# Nanobody mutations at a Burkholderia multivorans transcriptional regulator

A histidine on a loop of the target, a transcriptional regulator from Burkholderia multivorans, meets three parts of the starting nanobody: CDR1, CDR3 and the framework. All structures and binding outcomes described here are computational predictions, untested by experiment.

Target sequence, possibly a single domain: MATKRSQKIPPPQRVEGIVFHVALHFDRWVEVIGVPFEHRGRTWAIHRSTLSDPHTPALYSVSDVETGRSLGHIMEPSIDGARTTAIQIIDRATPEQWTEFFRVAKPRARARTASA

Starting nanobody: EVQLVESGGGLVQTGGSLRLSCTASGSISSLLNMGWYRQVPGTQYELVAGIISRGILYYEDSVKGRFTISRDNAKNTLYLQMNSLKPEDTGMYYCAGASLSLLKPSWGQGTQVTVSS

In silico complex, binder last:
Amino acid sequence: MATKRSQKIPPPQRVEGIVFHVALHFDRWVEVIGVPFEHRGRTWAIHRSTLSDPHTPALYSVSDVETGRSLGHIMEPSIDGARTTAIQIIDRATPEQWTEFFRVAKPRARARTASA
Amino acid sequence: EVQLVESGGGLVQTGGSLRLSCTASGSISSLLNMGWYRQVPGTQYELVAGIISRGILYYEDSVKGRFTISRDNAKNTLYLQMNSLKPEDTGMYYCAGASLSLLKPSWGQGTQVTVSS
């Protein structure tokens, strides 16, 4: 859906990016760059969703940088929206959900900082 | 926890139509977004159409103008009207939604759409 032209476009923002790997189905990974943030003792990153067509407007997802595991089906049209939704999900997690989320069999992913 | 069940798939010839339904066991208004995903064998899941972020409609480029997503909150049902079907639309179609839960909902069995030439 196109944004109405009457809406004010915010000025550009500089962010630091992080390059890491997002876990996909069938024991595969894809390299992405995302906007990192810290919450509940983990580094998370907001990145373009791996579930949407790359030729359409971007939708954003949030993943744990170390494991590459994505939060739910977060699909937000803005980086701030994805971050806000992720924080709500993370804050609501019970200890049991937290343990299960991080019980991924995938090896630890190596992260590196990249300029955005 | 909301359970989602897909139906409405089938075999149809090129140019035909199908209407997929996704019925929820709880209120679909409790989901942050909802969408129809497609998996073609040997590929990842991809979002075909969605109602995201406070009602914004999303369509992948290949289905724009042919597919229409809608929902009926009173019936707890999400629909995908698929017109002008092409062989490239063949795949297993799944309904899924995001919730305020750390763990992803399980993918169900889906509903098969097969478009013959």

Residues are numbered sequentially along each chain, not by an antibody scheme. The histidine is target His73. Nearby, CDR3 lies against the target's helices, while CDR2 meets the loops bearing target Thr56 and Glu76. Each round mutates the current lead, initially the starting nanobody, and is compared with it.

## 1. Leu57→Ile/Ser101→Met

With Leu57→Ile/Ser101→Met, predicted binding is weaker. Binder position 57, in CDR2, makes no steady contact with either side chain. In CDR3, Met101 gains a backbone hydrogen bond to target Gln97 and Leu103 gains one with target Gly72, but the binder's Leu102 loses its packing on target Ile89, Ala93 and Trp98. That loss may outweigh the gains, and the starting design remains the lead.

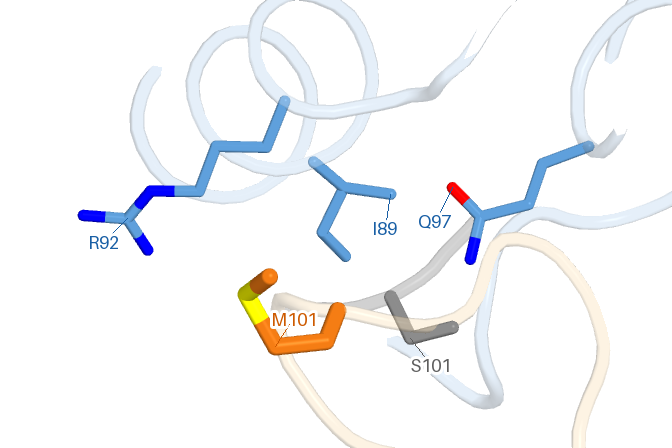
Ser101→Met near target Ile89, Arg92 and Gln97, with the old side chain gray, the new one orange and target residues blue. Dashes in these pictures mark polar contacts in a single prediction; the text goes by what most predictions agree on, which may be fewer bonds.

## 2. Tyr58→Trp/Leu100→Phe

Tyr58→Trp/Leu100→Phe is predicted to be neutral and is not retained. In CDR2, Tyr58 hydrogen-bonds to target Thr56 and the backbone of Asp53. Tryptophan gives up both bonds but still rests on target Thr56 and Leu59, and adds Ser52. In CDR3, Phe100 lies against target Gln88 and Arg92, as leucine does.

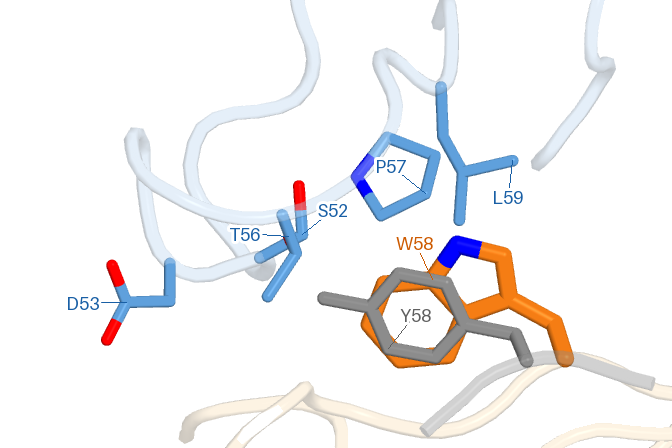
Tyr58→Trp beside target Ser52, Asp53, Thr56 and Leu59.

## 3. Tyr59→His

Tyr59→His leaves predicted binding essentially unchanged. Either ring at this CDR2 position only grazes target Thr56, so there is probably little to gain or lose. The lead keeps tyrosine.

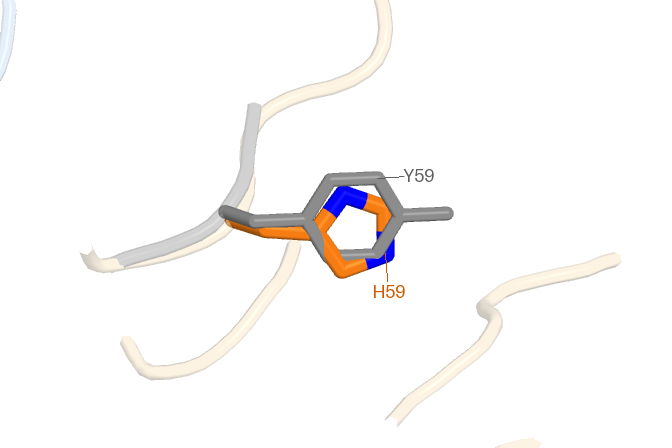
Tyr59→His, with no target residue near enough to be drawn.

## 4. Tyr59→Asp/Ala96→Thr

Tyr59→Asp/Ala96→Thr is strongly disfavored by the calculation and is dropped. No reliable complex emerges. In the lead, Tyr59 only brushes target Thr56, and Ala96 of CDR3 only brushes target His73. Such marginal contacts do not explain the result, and the two mutations cannot be separated.

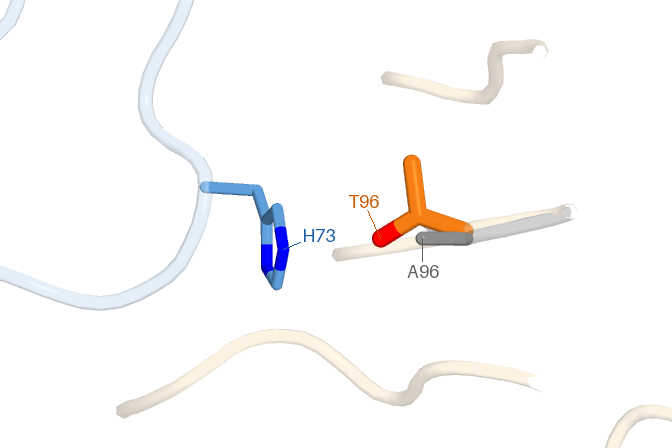
Ala96→Thr near target His73, overlaid on the lead's pose.

## 5. Tyr58→Leu

Tyr58→Leu is predicted to diminish binding sharply, so tyrosine stays. The variant has no well-defined binding mode. Leucine cannot make the tyrosine's hydrogen bonds to target Asp53 and Thr56, but the tryptophan of round 2 also lacks them and is tolerated. Leucine's particular shape may fit this loop poorly.

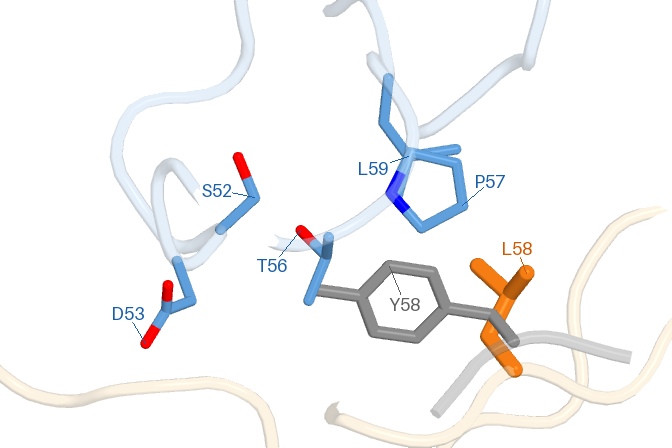
Tyr58→Leu beside target Ser52, Asp53, Thr56 and Leu59.

## 6. Leu100→Tyr

With Leu100→Tyr, predicted binding is stronger, and this variant becomes the current lead. Tyr100 preserves the packing on target Gln88 and Arg92 and adds a hydrogen bond to Gln88. A ring with a hydroxyl suits these long, polar helix residues, offering both a flat surface and a bonding partner. Phenylalanine brings no net gain in the double mutant of round 2, which suggests that the hydroxyl matters.

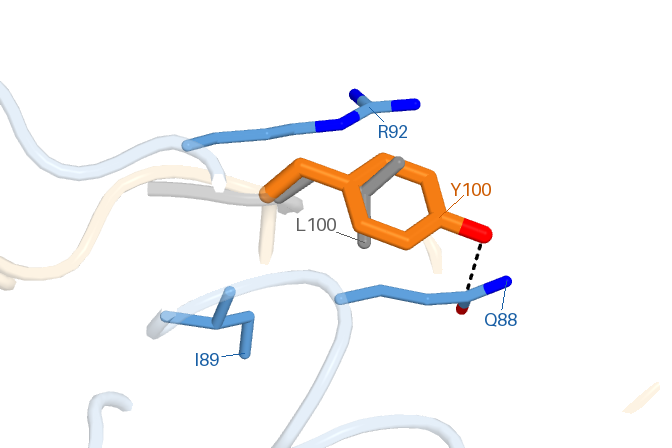
Leu100→Tyr against target Gln88, Ile89 and Arg92.

## 7. Gly97→Gln

Gly97→Gln is predicted to be highly deleterious and is discarded. The binder's Gly97, in CDR3, has only a glancing contact with target His73, and the variant cannot be placed with confidence. A glutamine side chain may lack room here, or the loop may need glycine's backbone freedom.

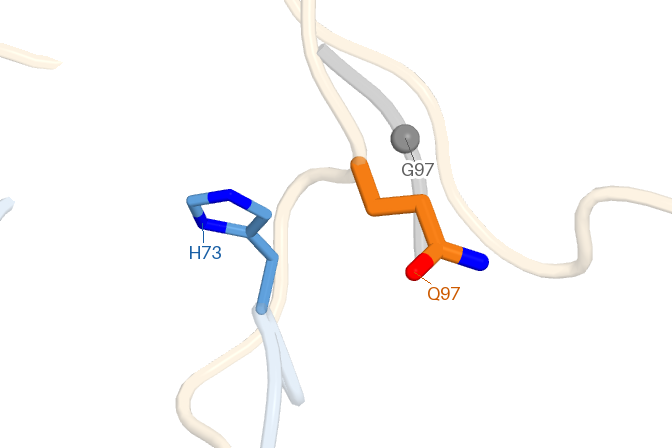
Gly97→Gln near target His73, overlaid on the lead's pose.

## 8. Tyr58→Pro/Tyr59→Arg

Predicted binding is greatly reduced by Tyr58→Pro/Tyr59→Arg, and the lead stands. The modelled complex becomes uncertain. Proline removes the ring that covers target Ser52, Thr56 and Leu59, along with its hydrogen bonds, and could distort the CDR2 backbone. Arginine replaces a residue with little target contact, but its share of the effect is unknown.

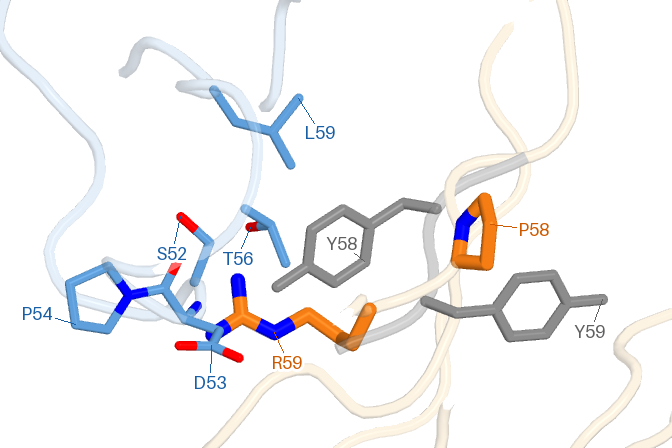
Tyr58→Pro/Tyr59→Arg near target Ser52, Asp53, Thr56 and Leu59, overlaid on the lead's pose.

## 9. Ser53→Gly/Leu102→Phe

The calculation heavily disfavors Ser53→Gly/Leu102→Phe, which is set aside without a dependable pose. In the lead, Ser53 of CDR2 hydrogen-bonds to target Glu76 and rests on Pro77, and glycine has no side chain to offer either. The binder's Leu102 occupies a hydrophobic patch formed by target Leu71, Ile89, Ala93, Trp98 and Phe101, where a rigid ring might not fit. Either mutation could be responsible.

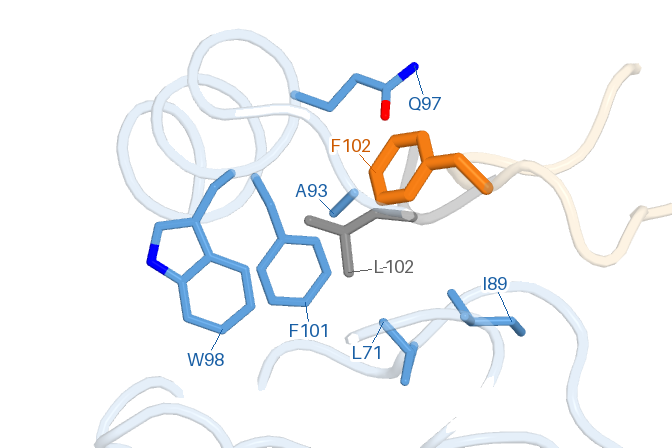
Leu102→Phe among target Leu71, Ile89, Ala93, Trp98 and Phe101.

## 10. Leu32→Ala/Pro105→Arg

For Leu32→Ala/Pro105→Arg, predicted binding is much weaker, and neither mutation is kept. Alanine loses the light CDR1 contact with target Thr85 and Ile89. In CDR3, Arg105 hydrogen-bonds to the backbone of target Gly72, where proline has no steady contact.

The nanobody also shifts: its Gln44 loses a hydrogen bond to the backbone of target His25, and its Tyr100 no longer packs on target Gln88 and Arg92. The new bond apparently cannot compensate.

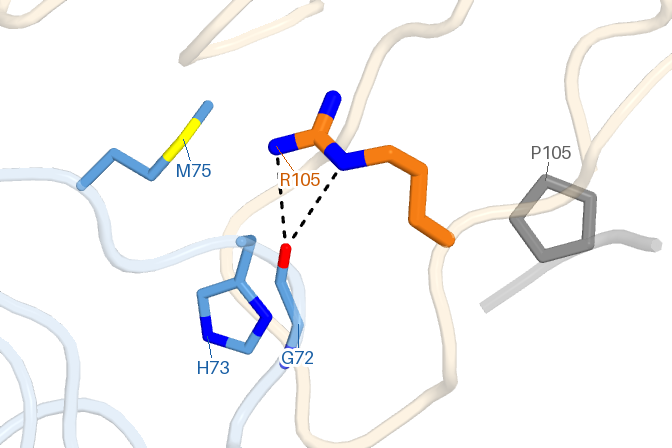
Pro105→Arg near target Gly72, His73 and Met75, with the earlier binder overlaid on the new pose.

## 11. Ser99→Phe/Leu103→Met

Ser99→Phe/Leu103→Met is predicted to boost binding, and both CDR3 mutations enter the lead. Phe99, like serine, scarcely reaches target Ile89. Leu103 lies on target Gln97, Glu100 and Phe101, whereas Met103 reaches Leu71, Ala93 and Trp98, keeps Gln97 and Phe101, and forms a backbone hydrogen bond with Gly72. Its flexible, nonpolar chain plausibly suits this patch, although neither mutation is tested alone.

Elsewhere, the binder's Tyr37 and Ser101 gain hydrogen bonds to target His73 and Gln97, respectively. The binder's Leu102 withdraws from target Leu71 and Ile89, and its Tyr58 loses the bond to target Thr56.

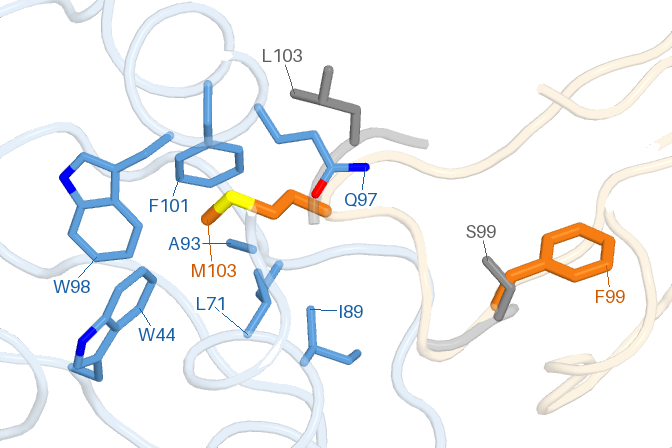
Ser99→Phe/Leu103→Met near target Leu71, Ile89, Ala93, Gln97, Trp98 and Phe101.

## 12. Leu32→Met/Lys104→Glu

Leu32→Met/Lys104→Glu reduces predicted binding and is not adopted. Met32 keeps target Ile89 but trades Thr85 for Ile74. In CDR3, Lys104 forms a salt bridge with target Glu100 and packs on Phe101; glutamate loses both and only skims target Lys106. The binder's Tyr100 also loses its hold on target Gln88. A negative charge near target Glu100 is a plausible cause, though Met32 may contribute.

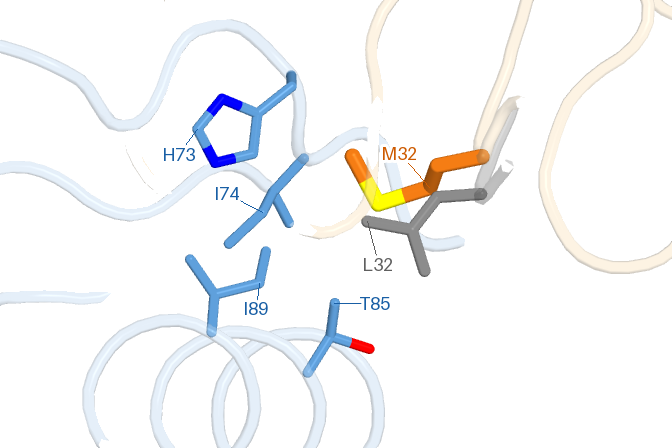
Leu32→Met among target His73, Ile74, Thr85 and Ile89.

## 13. Tyr58→Val

Tyr58→Val is predicted to be neutral, and the lead is unchanged. Valine retains only the packing on target Leu59, while the binder's Leu47 picks up target Ser52. Neither an aromatic ring nor the bond to target Asp53 therefore appears essential in this lead. The contacts do not explain why valine is tolerated when leucine is not, although the two are tested in different leads.

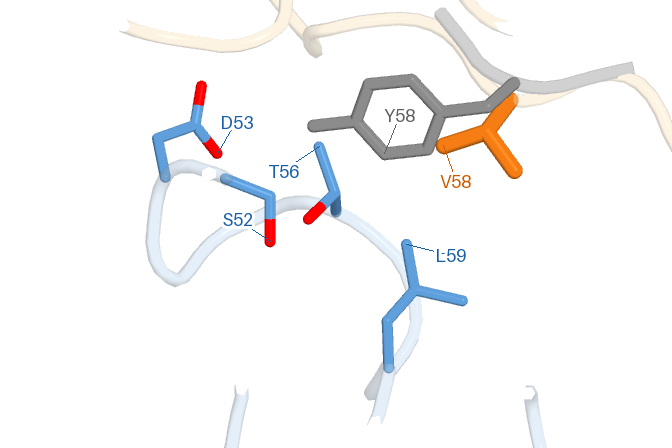
Tyr58→Val beside target Ser52, Asp53, Thr56 and Leu59.

## 14. Tyr58→Asn/Pro105→Leu

Tyr58→Asn/Pro105→Leu is predicted to be severely deleterious and goes no further. No credible docking is obtained. Asparagine puts a small polar group where tyrosine packs on target Leu59. The binder's Pro105 now rests on target Gly72 and His73, and leucine would remove its constraint on the CDR3 backbone. Either change could unsettle the complex.

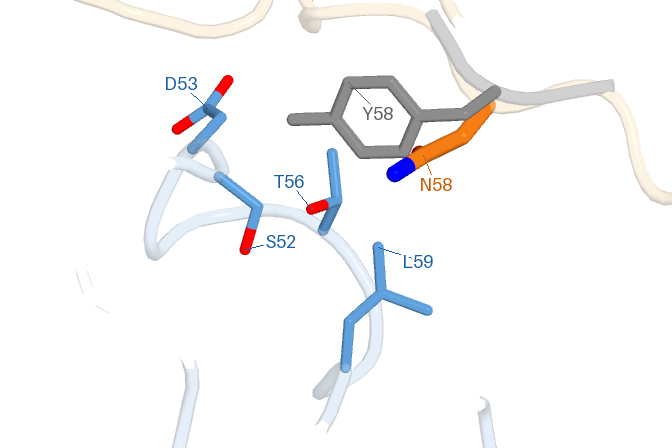
Tyr58→Asn near target Ser52, Asp53, Thr56 and Leu59, overlaid on the lead's pose.

## 15. Tyr58→Phe/Met103→Pro

With Tyr58→Phe/Met103→Pro, predicted binding falls steeply, and the lead is retained. The variant's orientation is unresolved. Phenylalanine removes the hydrogen bond to target Asp53, which round 13 suggests is dispensable. Proline is the likelier cause, since it lacks both methionine's reach into the hydrophobic patch and a backbone NH to offer target Gly72.

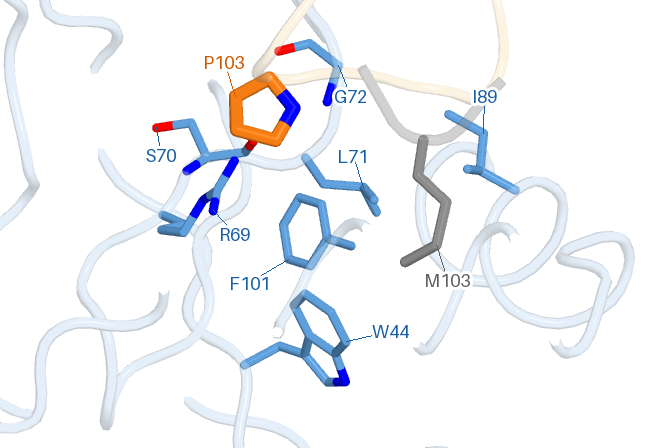
Met103→Pro near target Leu71, Gly72, Ile89 and Phe101, overlaid on the lead's pose.

## 16. Asn33→Asp/Pro105→Asn

Asn33→Asp/Pro105→Asn is strongly disfavored by the calculation and is not carried forward. Its placement on the target is unreliable. Asn33 of CDR1 hydrogen-bonds to the backbone of target His73, and aspartate exchanges the amide's donor group for a negative charge. Asn105 replaces the proline lying on target Gly72 and His73. Both mutations may disturb the grip on this loop.

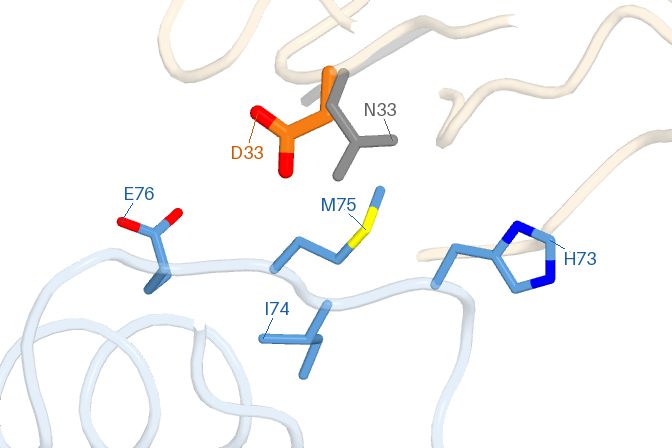
Asn33→Asp near target His73, Ile74, Met75 and Glu76, overlaid on the lead's pose.

## 17. Leu102→Ser/Lys104→Phe

Predicted binding is improved by Leu102→Ser/Lys104→Phe, and both mutations join the lead. In the Met103 background, Leu102 only grazes target Ile89 and Gln97, and serine does the same. Phe104 gives up the salt bridge but packs on target Arg69, Gln97, Glu100 and Phe101. A broad ring against these long side chains may be worth more than the ion pair, although a contribution from Ser102 cannot be excluded.

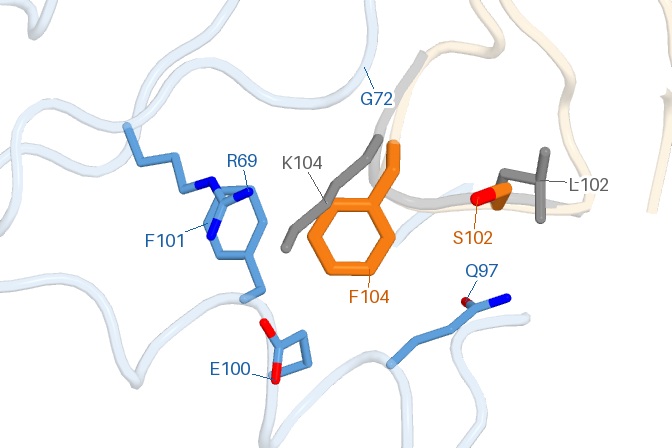
Leu102→Ser/Lys104→Phe near target Arg69, Gln97, Glu100 and Phe101.

## The final design and the target's preferences

The best design is that of round 17, carrying Ser99→Phe/Leu100→Tyr/Leu102→Ser/Leu103→Met/Lys104→Phe, all in CDR3. Its interface is modelled with confidence, and its predicted binding is far stronger than that of the starting nanobody.

Final nanobody: EVQLVESGGGLVQTGGSLRLSCTASGSISSLLNMGWYRQVPGTQYELVAGIISRGILYYEDSVKGRFTISRDNAKNTLYLQMNSLKPEDTGMYYCAGAFYSSMFPSWGQGTQVTVSS

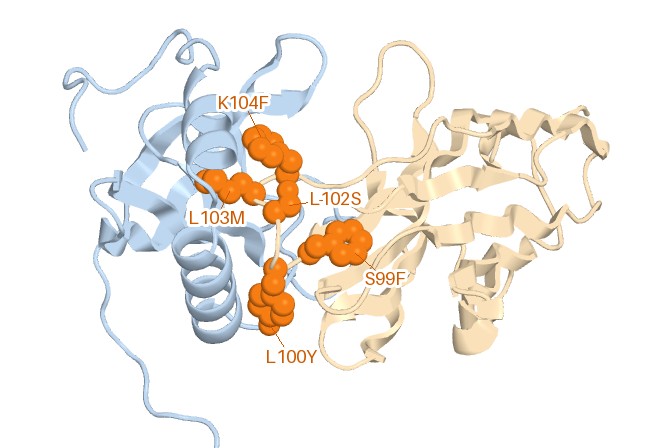
The final complex, with the target pale blue, the binder pale orange and side chains that differ from the start as orange spheres.

The predictions favor a CDR3 that covers the target's hydrophobic patch and its polar rim. At binder position 103, a flexible nonpolar chain reaches target Leu71, Ile89, Ala93, Trp98 and Phe101, with the backbone bonded to Gly72. With methionine there, position 102 can be small. An aromatic ring at 104 suits target Arg69, Glu100 and Phe101, and tyrosine at 100 supplies a hydrogen bond to target Gln88.

The favored designs also keep the binder's Asn33, Tyr37, Ala98, Pro105 and Trp107 around target His73, and its Ser53 bonded to target Glu76. The framework contributes too, with Gln44 and Leu47 bonded to the backbone of target His25 and Leu51, respectively. Binder position 58 accepts tyrosine, tryptophan or valine against target Leu59, depending on the lead.

The calculation disfavors glutamine at binder position 97 and leucine at 58, each tested alone. On the weaker evidence of paired mutations, it also argues against proline at 58 or 103, acidic residues at 33 or 104, glycine at 53, and replacement of Pro105.